The target is the bifunctional (p)ppGpp synthetase/guanosine-3',5'-bis(diphosphate) 3'-pyrophosphohydrolase from Betaproteobacteria, possibly just one domain of it.

Target sequence: MRERQSERLITADWGRPRDEVFPVDVVVESMDRQGLLRDISEVFSREKINVTAVNTLSKNLQARMAFTLEVHGLDELKRTLALVRDVPGVLSASRR

Starting nanobody, numbered sequentially along the chain: EVQLVESGGGLVQAGGSLRLSCVASGISLANHSMAWYRQPPGNERDWVATILGGATDYADSVKGRFTVSRDNAKNTLYLQMNSLEPEDTATYYCWDVLGKIWGQGTLVTVSS

Predicted structure:
Amino acid sequence: MRERQSERLITADWGRPRDEVFPVDVVVESMDRQGLLRDISEVFSREKINVTAVNTLSKNLQARMAFTLEVHGLDELKRTLALVRDVPGVLSASRR
Amino acid sequence: EVQLVESGGGLVQAGGSLRLSCVASGISLANHSMAWYRQPPGNERDWVATILGGATDYADSVKGRFTVSRDNAKNTLYLQMNSLEPEDTATYYCWDVLGKIWGQGTLVTVSS
Repeated sequence: MRERQSERLITADWGRPRDEVFPVDVVVESMDRQGLLRDISEVFSREKINVTAVNTLSKNLQARMAFTLEVHGLDELKRTLALVRDVPGVLSASRR
Repeated sequence: EVQLVESGGGLVQAGGSLRLSCVASGISLANHSMAWYRQPPGNERDWVATILGGATDYADSVKGRFTVSRDNAKNTLYLQMNSLEPEDTATYYCWDVLGKIWGQGTLVTVSS
């Protein structure tokens, strides 16, 4: 993770800021349908997830999208992926 | 304060083209999913297009005729509308999906 122990500051011993986020790459596979990006974006909005990059590799009957998400930790990532998997037409959503 | 201001609406003949703009203040569009919606007279708002990063998504009714884009340097979202039809008549709104903020709308009227 961060090299906190090599540059530790005494005054920072109360722990990490709660707003600190980490970039995580996820891959979503789905049927190639219109409104898919809209619907996935709504999940990210509801969960207040910032998305810094998107790669779309649409194929005839299936779509593959890679997102870079900023998450506060594994619990938030797990919850977000579960909600994305519930979007109609999504076949899978997982960390890369 | 976050504001979205649409412009570029007006009266246009069928088959014509129009470009709508949505200028954002108080947010950077670069990290936000942004969308266009439209509300035809007497109807609910209908989704038109979504943009996130370089990826775009369109309603069937406008695919191939409309193009959503943005200019991050100007913090502006665009909707290029070509081959306009009378059923495209509506008030067009930009929507900040992440911030949950609507613009005030710009009216597009397409005549026969």

All structures and binding changes here are computed predictions, not experimental observations.

## Positions 50, 55 and 58

What happens when the nanobody's CDR2 takes Thr50 to Ile, Ala55 to Val and Tyr58 to Asp? Thr50 rests against target Leu37 and Arg38, Ala55 grazes target Leu37, Val54 and Thr56, and Tyr58 brushes target Gln34.

The variant ranks far lower than the start. Ile50 keeps the same partners and Val55 packs against the target, but binder Asp60 loses its backbone hydrogen bond to Gln34. The added bulk may shift the loop unfavorably.

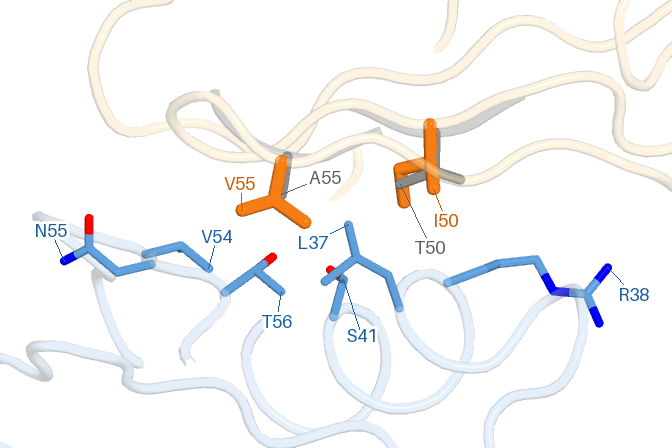
Thr50 to Ile and Ala55 to Val near target Leu37, Arg38 and Val54, with old side chains gray, new ones orange and target residues blue. Throughout, dashed lines are the polar contacts of just the one model drawn; a bond that most other predictions lack is treated as absent in the text.

## Positions 31 and 52

How does the nanobody handle Asn31 to Ser and Leu52 to Trp? Asn31, in CDR1, skims target Asn50, Val51 and Thr52. Leu52 sits against a hydrophobic patch of target Leu37, Val51, Val54 and Phe67.

It ranks far lower, and no reliable binding pose emerges. Tryptophan may be too large for the space leucine fills.

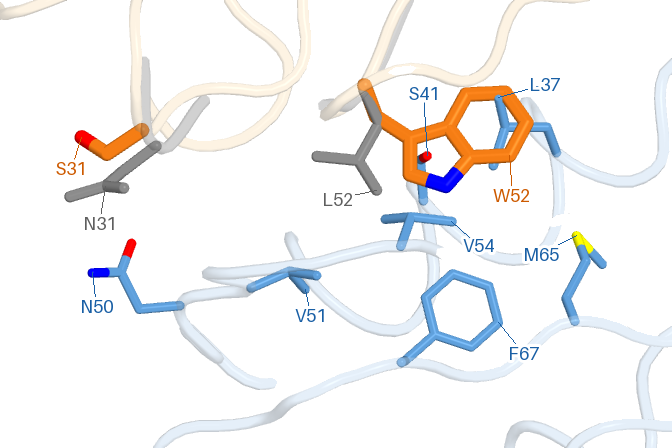
Leu52 to Trp and Asn31 to Ser, overlaid on the earlier pose, near target Leu37, Val51 and Phe67.

## Positions 31, 97 and 98

What about Asn31 to Gly, Val97 to Asn and Leu98 to Lys? Asn31 makes only glancing contact. In CDR3, Val97 leans on target Ser41 and hydrogen-bonds through its backbone to Ser45, while Leu98 touches target Lys48.

This variant ranks lower and docks differently. Gly31 pairs backbone to backbone with target Val54, Asn97 hydrogen-bonds to target Asn50 and Val51, and Lys98 lies against target Thr52 and Ala53. These contacts apparently don't compensate for the original arrangement.

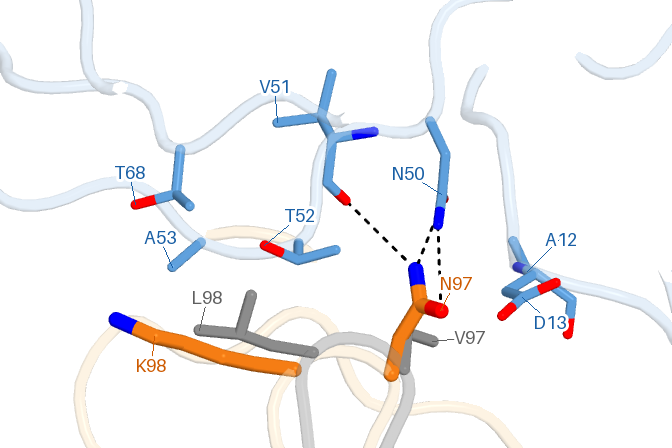
Val97 to Asn and Leu98 to Lys near target Asn50, Val51 and Thr52, with the old binder overlaid on the new pose.

## Positions 29 and 53

What do Leu29 to Ile in CDR1 and Gly53 to Leu in CDR2 do? Neither original residue keeps consistent contact with the target.

The variant ranks higher and becomes the current lead, carrying both mutations forward. Ile29 still makes no lasting contact, but Leu53 covers target Val51, Thr52, Ala53 and Val54, and binder Ala55 settles against Val54. Burying this largely nonpolar stretch is the likeliest explanation.

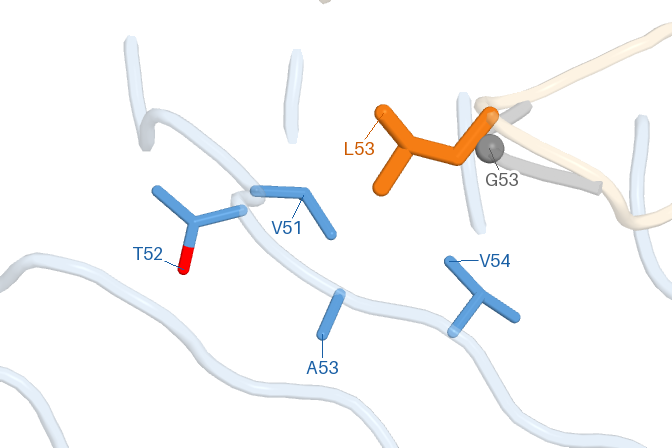
Gly53 to Leu beside target Val51, Thr52, Ala53 and Val54.

## Positions 33, 50 and 59

How does the current lead respond to Ser33 to Thr, Thr50 to Leu and Ala59 to Met? Ser33 hydrogen-bonds to target Ser41, Thr50 meets target Leu37 and Arg38, and Ala59 grazes Gln34.

The ranking drops. Leu50 and Met59 gain no partners, and Thr33 loses the hydrogen bond. Binder Trp47 also leaves Gln34, and binder Lys100 loses a salt bridge to target Glu42. Larger side chains may disturb a close fit.

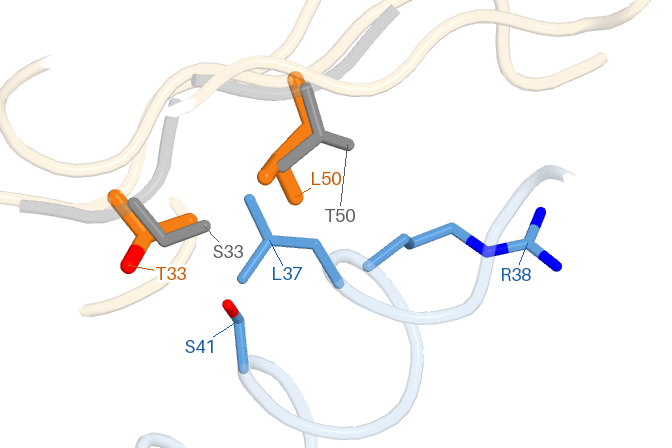
Thr50 to Leu and Ser33 to Thr near target Leu37, Arg38 and Ser41.

## Positions 33 and 53

What follows from Ser33 to Pro and Leu53 to Arg? Ser33 bonds to target Ser41, and Leu53 covers target residues 51 to 54.

The pair ranks far lower. Pro33 touches Ser41 but has no hydroxyl to bond with it. Arg53 hydrogen-bonds to the backbone of target Val51 and Thr52, yet its charged side chain is probably a poor substitute for leucine on this surface.

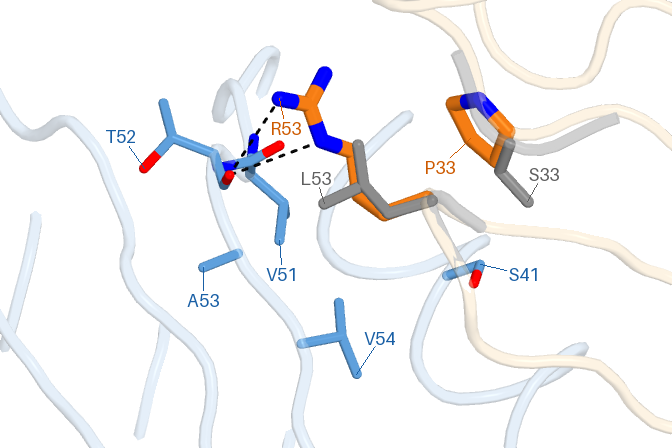
Leu53 to Arg and Ser33 to Pro near target Ser41, Val51 and Thr52.

## Positions 50 and 57

What if the binder takes Thr50 to Ser and Asp57 to Gly? Thr50 packs against target Leu37 and Arg38. Asp57 hydrogen-bonds to the target backbone from Gly35 to Arg38, where a helix begins.

The result ranks far below the current lead. Both new residues only skim the target. Exposed backbone NH groups at a helix's start suit a carboxylate, so removing the aspartate is probably costly, as may be losing threonine's methyl.

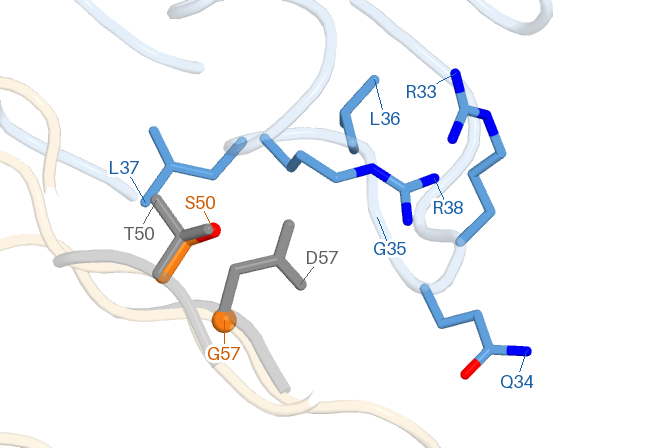
Asp57 to Gly and Thr50 to Ser beside target Gly35, Leu36, Leu37 and Arg38.

## Positions 30, 98 and 100

Where do Ala30 to Arg, Leu98 to Gly and Lys100 to Glu leave the design? Ala30 has no stable target contact. In CDR3, Leu98 now rests on target Ser45, and Lys100 forms a salt bridge with Glu42.

It ranks higher, and all three mutations join the current lead. Arg30 and Glu100 make no lasting contact, and Gly98 only brushes target Glu42, Ser45 and Arg46. Binder Ala55 gains packing against Leu37, while Asp57 loses some backbone bonds. The contacts don't explain the improvement.

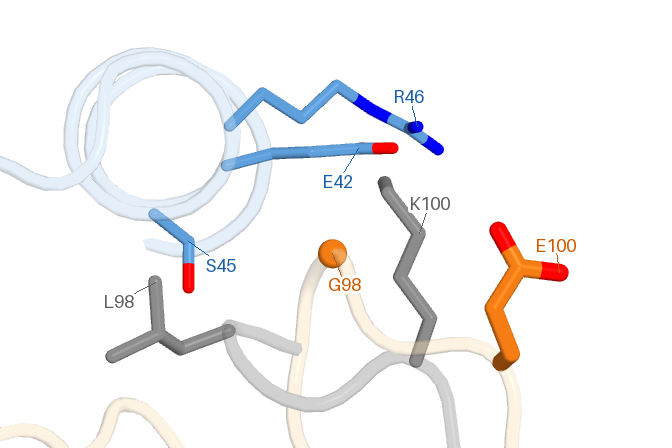
Leu98 to Gly and Lys100 to Glu near target Glu42, Ser45 and Arg46, with the old binder overlaid on the new pose.

## Positions 31, 50 and 59

How do Asn31 to Thr, Thr50 to Tyr and Ala59 to Asn fare? Asn31 grazes target Asn50 and Val51, Ala59 grazes Gln34, and Thr50 sits against Leu37 and Arg38.

They rank lower. Tyr50 reaches target Glu42 with a hydrogen bond, and binder Asp57 regains its lost bonds, but neither Tyr50 nor binder Leu52 packs against Leu37. That hydrophobic contact may be worth more than the polar gains.

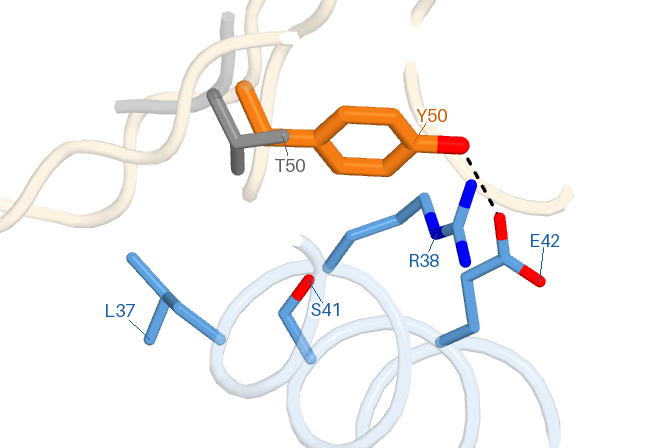
Thr50 to Tyr among target Leu37, Arg38, Ser41 and Glu42.

## Positions 33 and 53, another pairing

What comes of Ser33 to Met and Leu53 to Ala? Ser33 supplies the hydrogen bond to target Ser41, and Leu53 lies across target residues 51 to 54.

The variant ranks far lower, with no trustworthy pose. Methionine may crowd Ser41, while alanine is probably too short to replace leucine's packing.

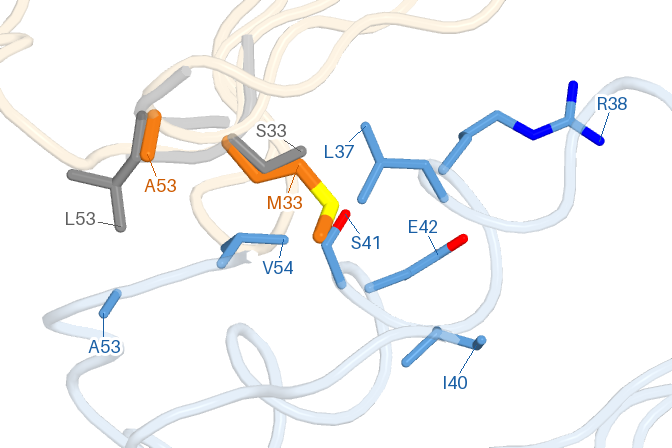
Leu53 to Ala and Ser33 to Met, overlaid on the earlier pose, near target Ser41, Ala53 and Val54.

## Positions 55, 57 and 59

What is the effect of Ala55 to Trp, Asp57 to His and Ala59 to Thr? Ala55 nestles against target Leu37 and Val54, Asp57 bonds to the backbone of Gly35 and Leu36, and Ala59 brushes Gln34.

This combination ranks far lower. Contacts multiply: Trp55 reaches target Thr56 and Met65, His57 hydrogen-bonds to target Asp32, Arg33 and Gly35, and Thr59 bonds to Gln34. Histidine, however, lacks the negative charge that probably suits the helix's start.

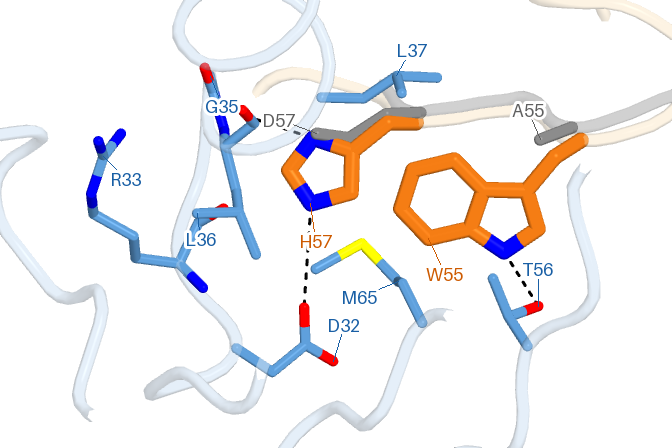
Asp57 to His and Ala55 to Trp near target Asp32, Gly35, Leu37 and Met65.

## Positions 31 and 53

What changes with Asn31 to Met and Leu53 to Ser? Asn31 lightly touches target Asn50 and Val51, next to the stretch Leu53 covers.

The design ranks far lower. Met31 packs against target Asn50 and Thr52, but Ser53 retains only target Ala53 and Val54, and binder Thr50 loses Leu37. A small polar residue likely leaves too much nonpolar surface uncovered.

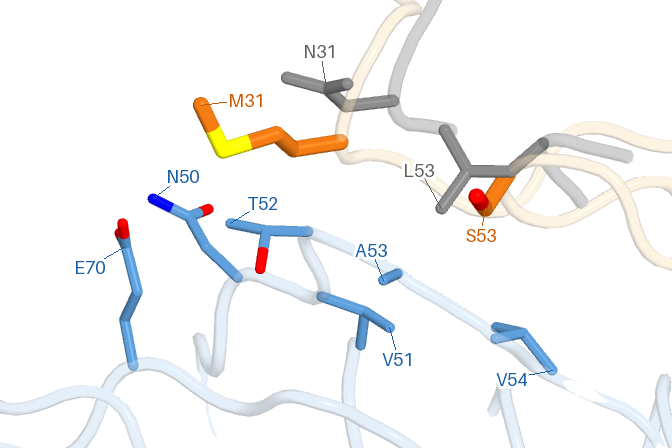
Leu53 to Ser and Asn31 to Met along target Asn50 to Val54.

## Positions 50, 52 and 56

How does CDR2 take Thr50 to Val, Leu52 to Val and Thr56 to Tyr? All three touch target Leu37, binder Thr56 only faintly. Thr50 also meets Arg38, and Leu52 meets target Val51 and Val54.

The variant ranks lower. Val50 and Tyr56 keep the old contacts, but Val52 reaches only Leu37. Binder Ser33 loses its hydrogen bond, and Leu53 and Ala55 lose some packing. Valine seems too short at 52.

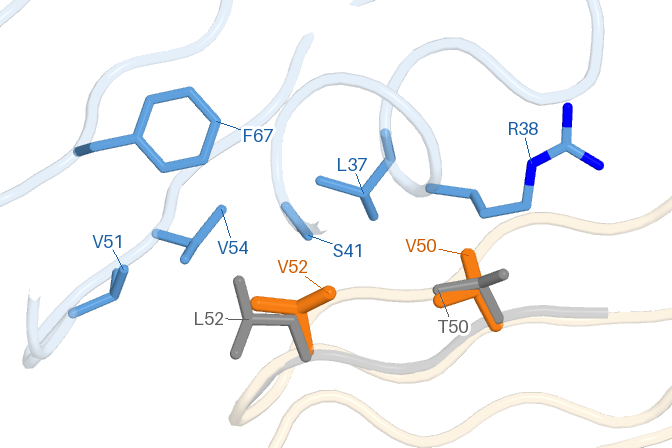
Leu52 to Val and Thr50 to Val near target Leu37, Arg38, Val51 and Val54.

## Positions 31, 53 and 56

What do Asn31 to Ala, Leu53 to Phe and Thr56 to Ile bring? Asn31 skims target Asn50 and Val51, binder Thr56 skims Leu37, and Leu53 covers target residues 51 to 54.

They bring a lower ranking. Ala31 and Ile56 remain marginal, Phe53 misses target Val54, and binder Asp57 shifts its packing from Leu37 to Gln34. A flat ring may fit here less well than branched leucine.

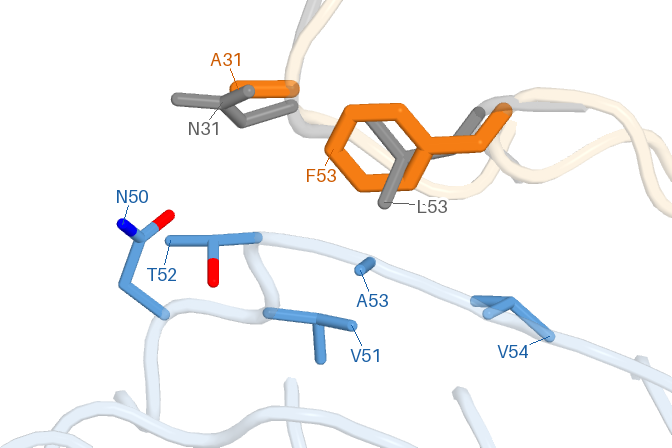
Leu53 to Phe and Asn31 to Ala along target Asn50 to Val54.

## Positions 50 and 57, another pairing

What happens with Thr50 to Ser and Asp57 to Glu? Both original residues contact target Leu37, with Thr50 also against Arg38 and Asp57 bonded to the Gly35 and Leu36 backbone.

The pair ranks far lower. Glu57 hydrogen-bonds all along target Gly35 to Arg38, but Ser50 merely grazes Arg38, and binder Leu52 loses Leu37. The longer acid may push the loop away, or serine may be too small.

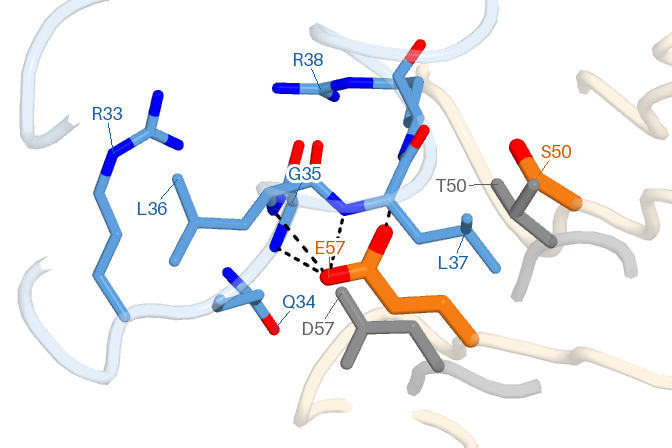
Asp57 to Glu and Thr50 to Ser beside target Gly35, Leu36, Leu37 and Arg38.

## Positions 50, 55 and 97

What about Thr50 to Trp, Ala55 to Tyr and Val97 to Pro? Thr50 and Ala55 both touch target Leu37, while Val97 rests on Glu42 and bonds through its backbone to Ser45.

The variant ranks far lower, and its pose shifts. Trp50 hydrogen-bonds to target Ser41 while binder Ser33 no longer does, Tyr55 reaches target Thr56, and Pro97 loses the Ser45 bond. Binder Asn31 and Gly98 gain contacts, but Trp47 leaves target Gln34 and Gly35. The large rings probably displace the nanobody.

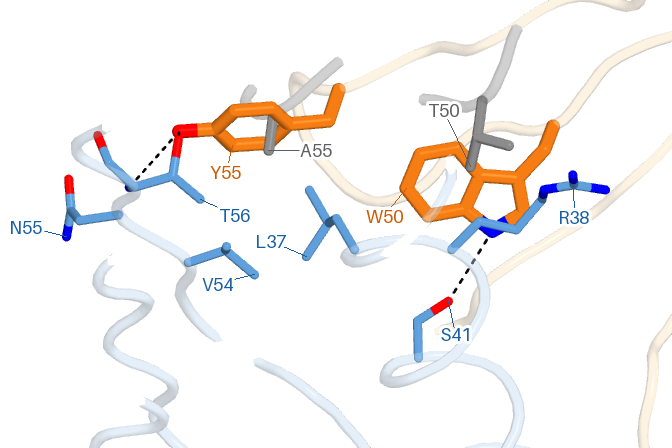
Ala55 to Tyr and Thr50 to Trp near target Leu37, Ser41, Val54 and Thr56.

## What this target wants

The best design carries Leu29 to Ile, Ala30 to Arg, Gly53 to Leu, Leu98 to Gly and Lys100 to Glu. It ranks far higher than the start, with a confidently predicted interface.

Its sequence: EVQLVESGGGLVQAGGSLRLSCVASGISIRNHSMAWYRQPPGNERDWVATILLGATDYADSVKGRFTVSRDNAKNTLYLQMNSLEPEDTATYYCWDVGGEIWGQGTLVTVSS

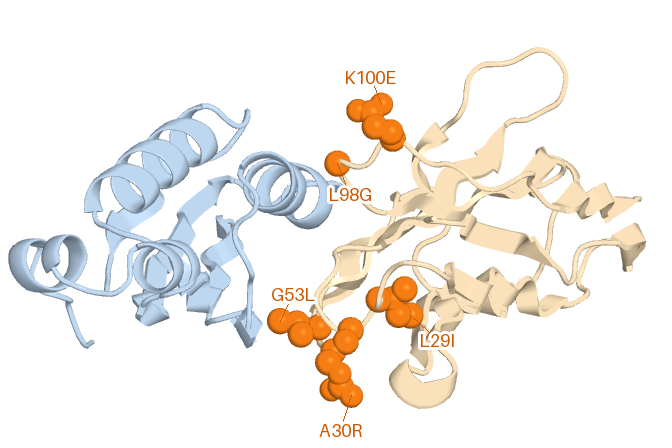
The final complex, with the target pale blue, the binder pale orange and side chains that differ from the start as orange spheres.

Every variant combines mutations, so preferences at single positions are inferences. The predictions favor a closely fitted CDR2: leucines at binder positions 52 and 53 covering target Leu37 and the Val51 to Val54 stretch, with compact Thr50 and Ala55 against Leu37. They also favor Asp57 at the start of the target's helix.

Around that core, binder Ser33 hydrogen-bonds to target Ser41, framework Trp47 and Asp60 hold the loop around Gln34, and Val97's backbone bonds to Ser45. The salt bridge to target Glu42 appears dispensable.

The predictions argue against enlarging positions 33, 50 or 55, replacing Asp57, or trading either leucine for something smaller or aromatic, and against arginine at 53. Extra hydrogen bonds seem to offer little when they come at the expense of the hydrophobic fit.